# Designing a minibinder against a YceI family protein

The binder covers a patch of strands and loops on a YceI family protein from a Deltaproteobacteria bacterium. One stretch of the target chain forms one side of the patch, and a later stretch near the C-terminus forms the other. The binder, a 74-residue minibinder, meets this surface with two strands, nearby loops and its second helix.

Target sequence: MTRLGMGIALLLGFLVYGCGRSNYDLTQTTTVTSGDGPTFSLRLAGDDAGDFLSAKLRIESVQVTGGGAVLANAVQTPEVDLADIGRAHLLATFQAPAGVEDVEFLVGFAGGTLTTSKGSFTVDARCQTLRLTGKVSRITERKHAVIHLDVARSFVPGGAGLTLVPHFQLVY

Starting binder sequence: MIELSYESLRRRFRPDEVTLEDFLDFYRELRRRFPDEPDPRARITYELPDGGTATLEGFSSEEQAEAIYRNILQ

Backbone model:
């Protein structure tokens, strides 16, 4: 039986998605669990969103790696609203193996919708990927890292709508 | 560093040296090399001030290329 022939459609076990990746989901279930250490979180929050009624983005993928291993790859929150003031949306939970000093976060976005008093605007994120490095010592102090995305500065006109060009920082 | 790429076409720039014309020249070369592609989705990879990187697909028009250039370098 081939991967495609798994016919379980469950490509699988899950739904087919649009970014041409449509799904060879078997690799997404491979994680390495480090054992008994504390659990950390990666979160996403929107800043500078006061002029928006909502700022919704779909999260297509999340991966955390460290020490050569995949520490997390499940999408915990498939859609976030960056105008939800005070909310830090959960992207991933993970444990860092002993001796690992750095982790790499990869976050893939699909699309979304920004809504203002003037109307709604489609966001074209076109399988965009955000890659950044987190320091385990800093994450360990607070048990989290938060990506702060500047909503007002991260969406620019392009094509038929808005394009996501992330203007962000990582805060521990 | 800023990297623009599509298929075998690649350009790398230093953030303090890249110009709008560099982005527009890449887009024009992209359209010339791949004329049958109605919406080429060139990959743009760039470093953020905090040391992270962002990767996105863009360059569907000169207007979009300019908007991306200006947002990346602010």
């Amino acid at each position: 039986m081939t991967r495609l022939g798994m016919g379980i459609a469950l490509l699988l076990g899950f739904l087919v998605y649009g970014c041409g990746r449509s799904n060879y989901d078997l690799t997404q279930t491979t994680t390495v669990t480090s054992g008994d250490g504390p659990t950390f979180s990666l979160r996403l929050a929107g800043d500078d969103a006061g002029d928006f009624l909502s700022a919704k983005l779909r999260i297509e993928s999340v991966q955390v790696t460290g020490g050569g291993a995949v520490l997390a790859n499940a999408v915990q929150t498939p859609e976030v609203d960056l105008a939800d003031i005070g909310r830090a949306h959960l992207l991933a939970t993970f444990q860092a193996p002993a001796g690992v000093e750095d982790v790499e976060f990869l976050v893939g976005f699909a699309g979304g919708t920004l809504t203002t008093s003037k109307g709604s605007f489609t966001v074209d994120a076109r399988c965009q990927t955000l890659r950044l490095t987190g320091k385990v010592s800093r994450i360990t102090e607070r048990k989290h890292a938060v990506i702060h995305l500047d909503v007002a500065r991260s969406f620019v006109p392009g094509g038929a709508g808005l394009t996501l060009v992330p203007h962000f920082q990582l805060v521990y | 560093m800023i990297e623009l790429s599509y298929e075998s076409l690649r350009r790398r720039f230093r953030p303090d040296e890249v110009t709008l014309e560099d982005f527009l020249d890449f887009y024009r070369e992209l359209r010339r090399r791949f004329p049958d592609e109605p919406d080429p989705r060139a990959r743009i990879t760039y470093e953020l001030p905090d040391g992270g990187t962002a990767t996105l697909e863009g360059f569907s028009s000169e207007e979009q290329a300019e908007a991306i250039y200006r947002n990346i370098l602010q």

All structures and binding outcomes here are computed predictions, and none comes from an experiment. Each variant is compared with the baseline, the best design up to that point. Substitutions are always in the binder.

## Y46L

Problem: What happens when Y46, in the binder's third strand, becomes leucine?

Solution: Predicted affinity falls sharply. The tyrosine hydrogen-bonds to the backbone of target P166, and the leucine variant cannot be placed reliably on the target. Leucine is shorter and has no hydroxyl, so losing this bond is a likely cause. The starting design remains the baseline.

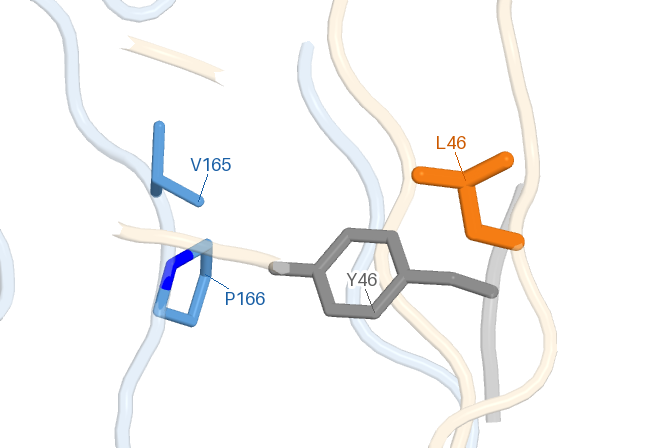
Y46L is overlaid on the baseline pose near target V165 and P166, with the old side chain gray, the new one orange and target residues blue. Throughout, dashed lines are the polar contacts of just the one model drawn; the text counts only contacts that most of the models share.

## T55F/A67M

Problem: How does the binder fare with T55F in its fourth strand and A67M in its second helix?

Solution: It is predicted to bind more weakly. T55 pairs backbone to backbone with target T129, while A67 rests against target V156. The variant has no dependable pose. Both new side chains are bulkier and may crowd a close fit, but their effects cannot be separated. Neither is kept.

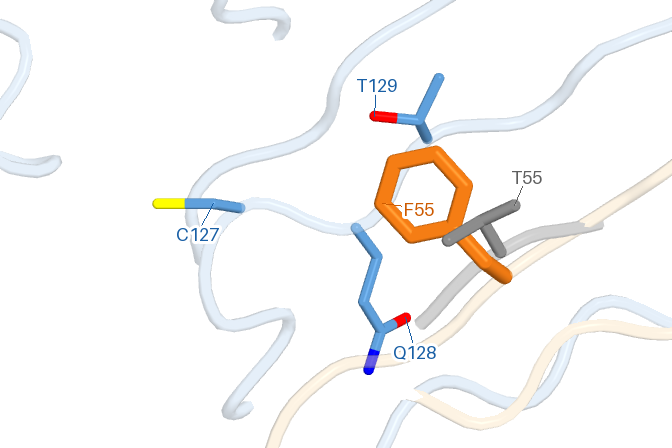
T55F is overlaid on the baseline pose beside target C127, Q128 and T129.

## A54K

Problem: What does lysine do in place of A54, in the fourth strand?

Solution: It brings a large predicted loss. The alanine only grazes target T129, L130 and R131, and with lysine the binding geometry becomes uncertain. Light contact need not mean spare room: a long, charged side chain probably fits poorly where binder and target strands meet. A54 stays.

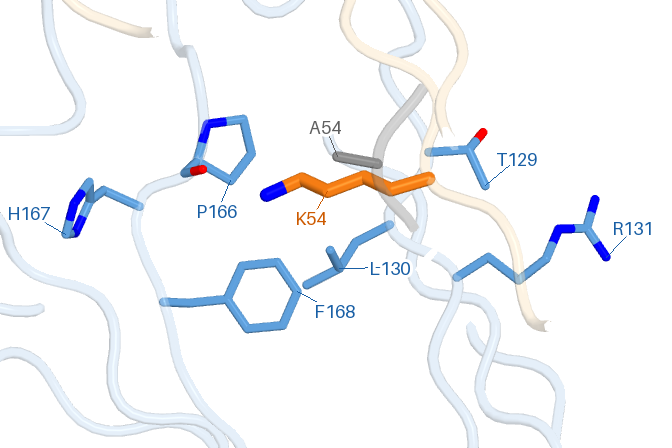
A54K is overlaid on the baseline pose among target T129, L130, R131, P166 and F168.

## D50E

Problem: Does it matter if D50, in the loop between the third and fourth strands, becomes glutamate?

Solution: Yes, predicted affinity falls. The aspartate hydrogen-bonds to the backbone of target L170, whereas the glutamate variant yields no trustworthy complex. The charge is unchanged, which suggests that the extra methylene spoils the geometry of the bond or the loop. The baseline keeps D50.

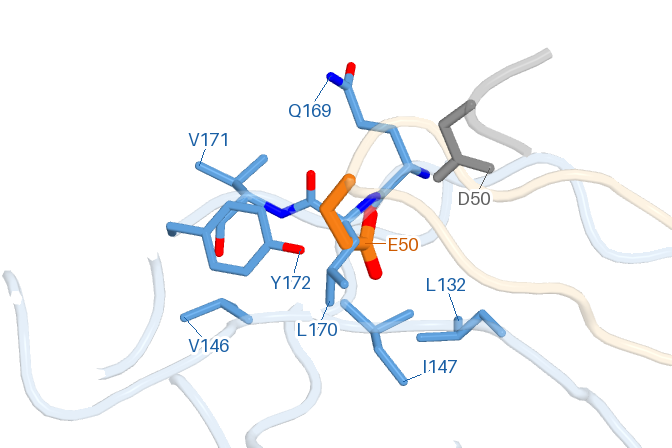
D50E is overlaid on the baseline pose near target Q169, L170 and V171.

## Y46V/A54V

Problem: What follows from placing valine at both strand positions 46 and 54?

Solution: The result is a predicted loss. Valine suits strands in general, but it cannot make the hydrogen bond from Y46 to target P166, and it adds branching where A54 lightly meets target T129, L130 and R131. Either could explain why the pose is unresolved. Both substitutions are dropped.

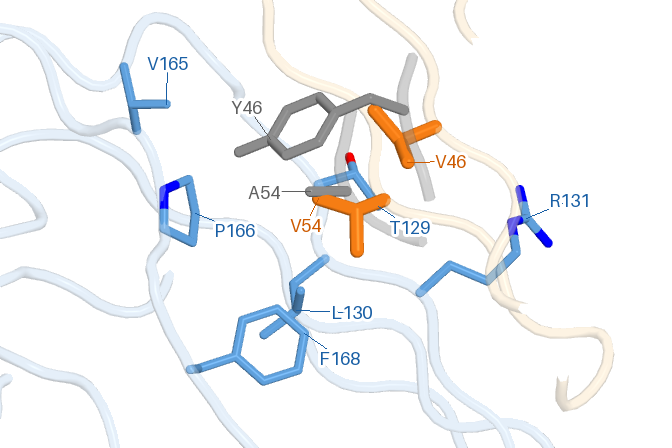
Y46V/A54V is overlaid on the baseline pose near target T129, L130, P166 and F168.

## L56A

Problem: What is the effect of trimming L56, in the fourth strand, to alanine?

Solution: Predicted affinity rises sharply. Leucine lies against target Q128 and V165, and alanine retains only Q128. However, the binder shifts and makes new contacts: Y46 with target V165, D50 with target Q169, and A54 with target P166. The smaller side chain seems to let the surrounding residues settle closer. L56A enters the baseline.

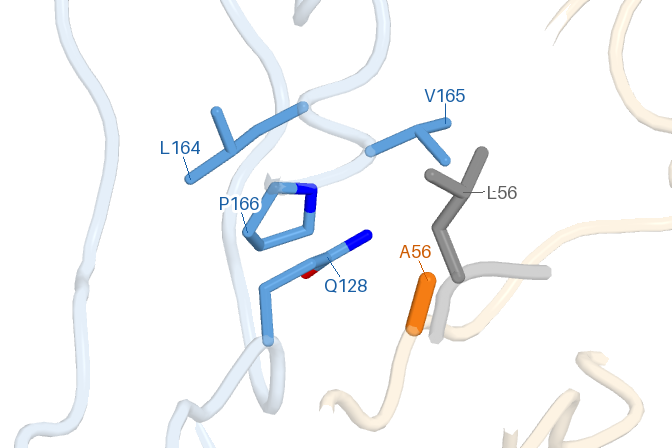
L56A is shown with target Q128, L164, V165 and P166.

## L48M

Problem: How does methionine compare with L48 in the third strand?

Solution: The variant is predicted to bind much more tightly. Both side chains sit against target H167 and F168, and binder Y46 now also packs against target P166. The contacts change too little to explain the size of the gain, though flexible, unbranched methionine may fit the aromatic rings better. L48M is carried forward alongside L56A.

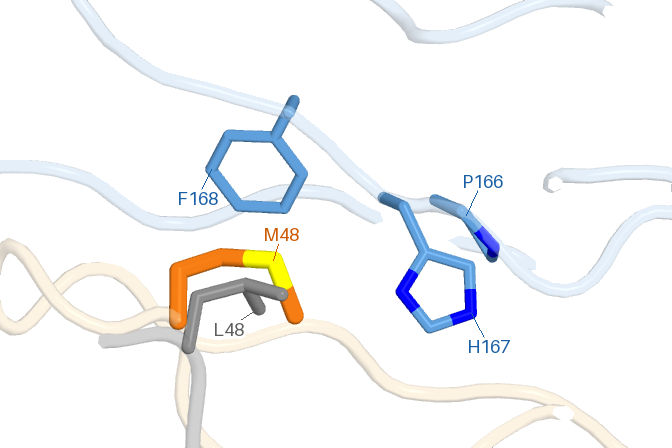
L48M is shown with target P166, H167 and F168.

## M48K/E57S

Problem: What comes of M48K in the third strand together with E57S in the fourth?

Solution: Predicted affinity drops steeply. K48 still touches target F168 but hydrogen-bonds to H167, where methionine packed. Position 57 trades packing against target C127 for a backbone hydrogen bond to Q128. Elsewhere, binder A56 moves from target Q128 to V165, binder N71 gains a backbone bond to target H167, and binder D50 loses its bond to target L170.

The new hydrogen bonds apparently do not make up for what is lost. A charge beside the aromatic patch may also be costly, although neither substitution is tested alone. The baseline is unchanged.

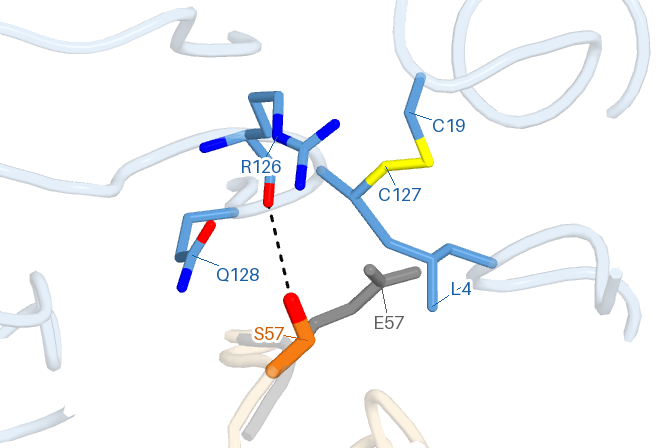
E57S is shown with target R126, C127 and Q128.

## A54V/Q64D

Problem: How does A54V perform when paired with Q64D in the second helix?

Solution: The pair gives a large predicted loss. In this baseline, A54 nestles against target P166 and F168, while Q64 touches target G158 and hydrogen-bonds to T163. No convincing arrangement emerges for the variant. Valine may be too wide, or aspartate too short to reach T163, or both. Neither is retained.

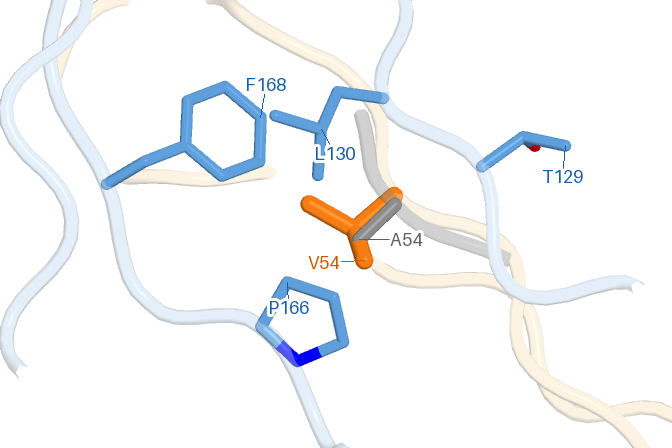
A54V is overlaid on the baseline pose near target T129, L130, P166 and F168.

## R41Y/Q74D

Problem: What happens with R41Y in a binder loop and Q74D at the C-terminus?

Solution: The variant is predicted to bind far more weakly. R41 forms a salt bridge with target D124 and a hydrogen bond to the backbone of target R126, despite lying near that residue's positive charge. Tyrosine merely packs against R126. Q74 brushes target R153, and aspartate makes no lasting contact.

The pose also shifts, costing the packing of binder Y46 on target P166 and the bond from binder D50 to target L170. The missing salt bridge is a plausible cause, but Q74D may contribute. The pair is set aside.

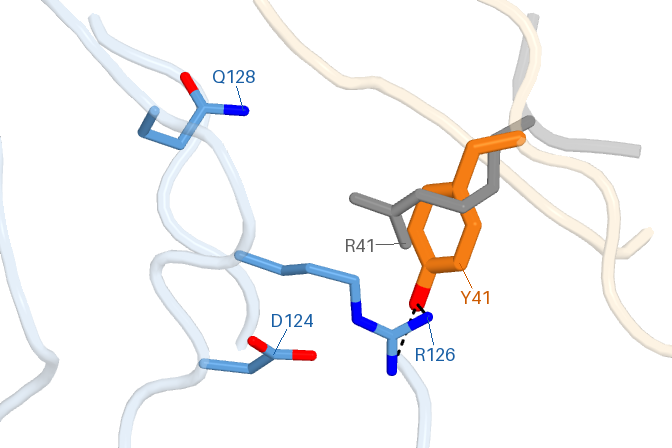
R41Y is shown with target D124, R126 and Q128.

## A67I/N71Y

Problem: What do A67I and N71Y do together in the second helix?

Solution: Predicted affinity falls a long way. A67 now only skims target V156 and P157, while N71 rests on V156 and hydrogen-bonds to target H167 and the backbone of R153. The variant's placement is unreliable. Larger side chains could push the helix away, and tyrosine is unlikely to reproduce the compact amide's bonds. The baseline keeps A67 and N71.

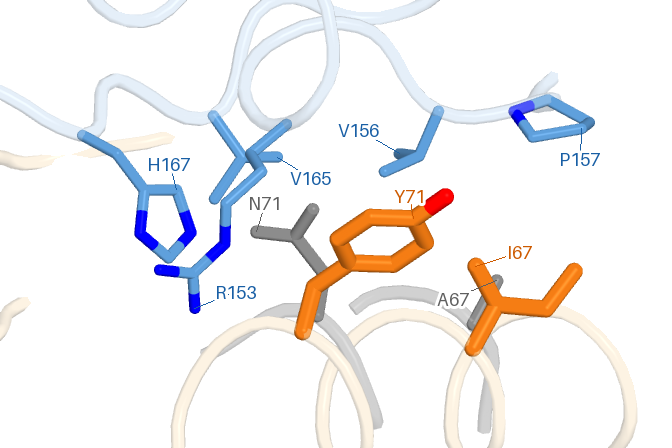
A67I/N71Y is shown with target R153, V156, P157, V165 and H167.

## R41I

Problem: What is the effect of isoleucine at loop position 41?

Solution: A large predicted loss follows, and the model finds no credible pose. Isoleucine can supply neither the salt bridge to target D124 nor the hydrogen bond to the backbone of target R126. It removes the repulsion from R126, but that appears to be poor compensation. R41 stays.

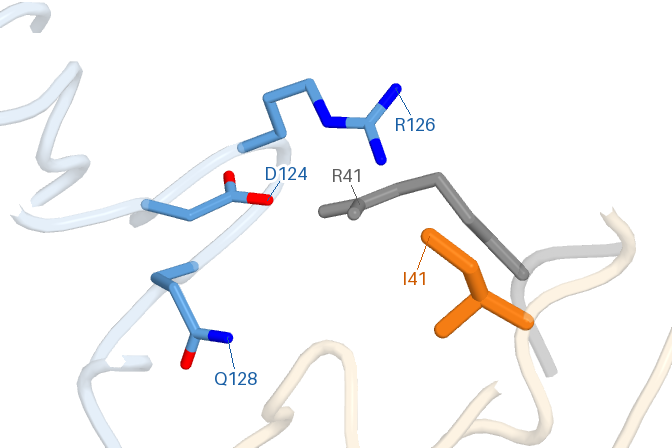
R41I is shown with target D124, R126 and Q128.

## A42G/A56L

Problem: How does the binder respond to A42G in the loop combined with a return to leucine at position 56?

Solution: Predicted affinity rises. Neither alanine nor glycine at position 42 makes a steady target contact. L56 adds packing against target V165 to the contact with Q128. Binder A67 gains packing against target V156, while binder Y46 loses its packing against target P166.

Removing this leucine helped earlier, so its value may depend on M48 or on a more flexible loop at G42. Alternatively, glycine may supply the gain itself. Both substitutions join the baseline.

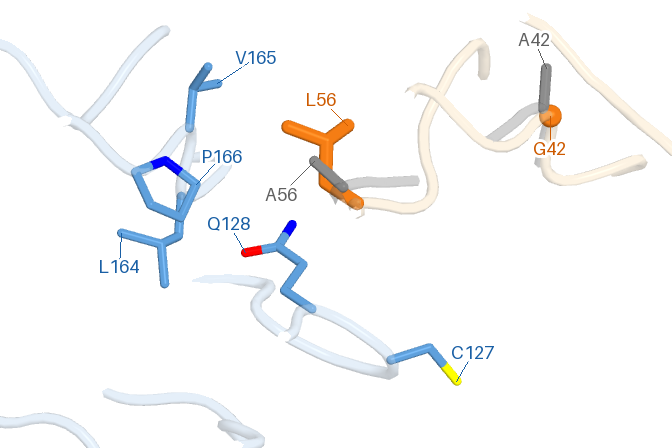
A42G/A56L is shown with target C127, Q128, V165 and P166.

## R41S

Problem: What does serine do in place of R41, now that its neighbor is glycine?

Solution: The variant is predicted to bind much more weakly, and its pose is uncertain. In the baseline, arginine forms its salt bridge with target D124 and lies against target R126. Serine is polar but short and uncharged. Taken with the tyrosine and isoleucine variants, this suggests a need for a long, positive side chain. R41 is retained.

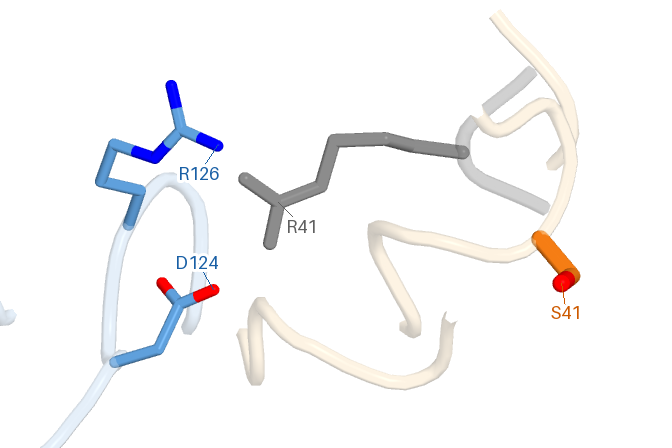
R41S is overlaid on the baseline pose beside target D124 and R126.

## Y46Q/A54G

Problem: What results from Y46Q in the third strand and A54G in the fourth?

Solution: The predicted loss is large. Y46 packs against target V165 and hydrogen-bonds to the backbone of P166, and A54 fits against target P166 and F168. The variant has no well-defined position on the target. Glutamine can hydrogen-bond but lacks the ring and its reach, while glycine removes a packing methyl and may loosen the strand. Either could be responsible, and neither is kept.

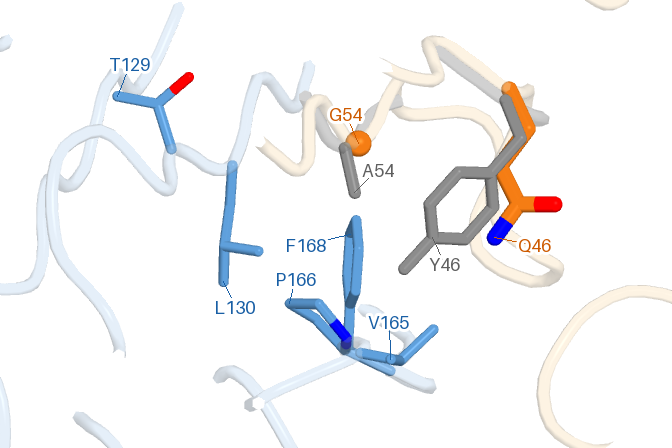
Y46Q/A54G is overlaid on the baseline pose near target T129, L130, V165, P166 and F168.

## The best design

The best design is the A42G/A56L variant, which differs from the start only by A42G/L48M because position 56 is leucine again. It is predicted to bind much more tightly than the starting design, with a confidently modelled interface.

Final binder sequence: MIELSYESLRRRFRPDEVTLEDFLDFYRELRRRFPDEPDPRGRITYEMPDGGTATLEGFSSEEQAEAIYRNILQ

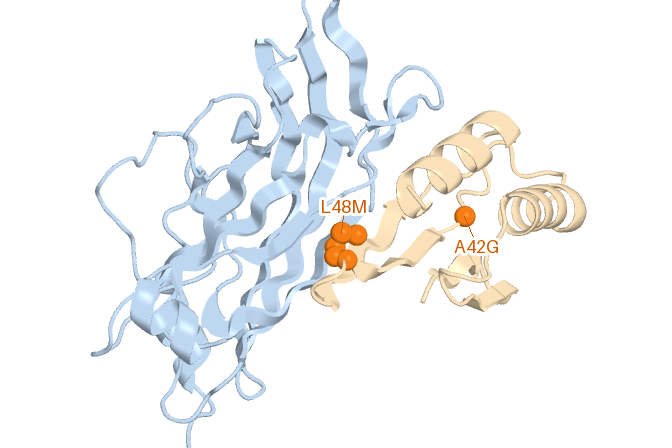
The final complex is shown with the target pale blue, the binder pale orange and the side chains that differ from the start as orange spheres.

## What this target wants from a binder

The predictions favor a binder strand paired with the target's backbone, T53 to target R131 and T55 to target T129, with close packing beside it. Methionine is the preferred side chain tried at binder position 48, against target H167 and F168. Position 54 favors alanine against target P166 and F168. Position 56, facing target Q128 and V165, takes alanine or leucine depending on context.

Around this core, the predictions favor precise polar contacts: binder R41 with target D124, the Y46 hydroxyl with the backbone of target P166, and the short D50 side chain with the backbone of target L170. On the helix, binder Q64 bonds to target T163, A67 sits against target V156, N71 bonds to target R153 and H167, and I72 covers target V165. Evidence for the helix preferences is weaker, since its substitutions come only in combinations and I72 is never varied.

The predictions argue against removing the charge at binder position 41, replacing the tyrosine at 46, lengthening D50 or putting lysine at 54. More tentatively, they also disfavor a charge at 48 and added bulk at 55, 67 or 71.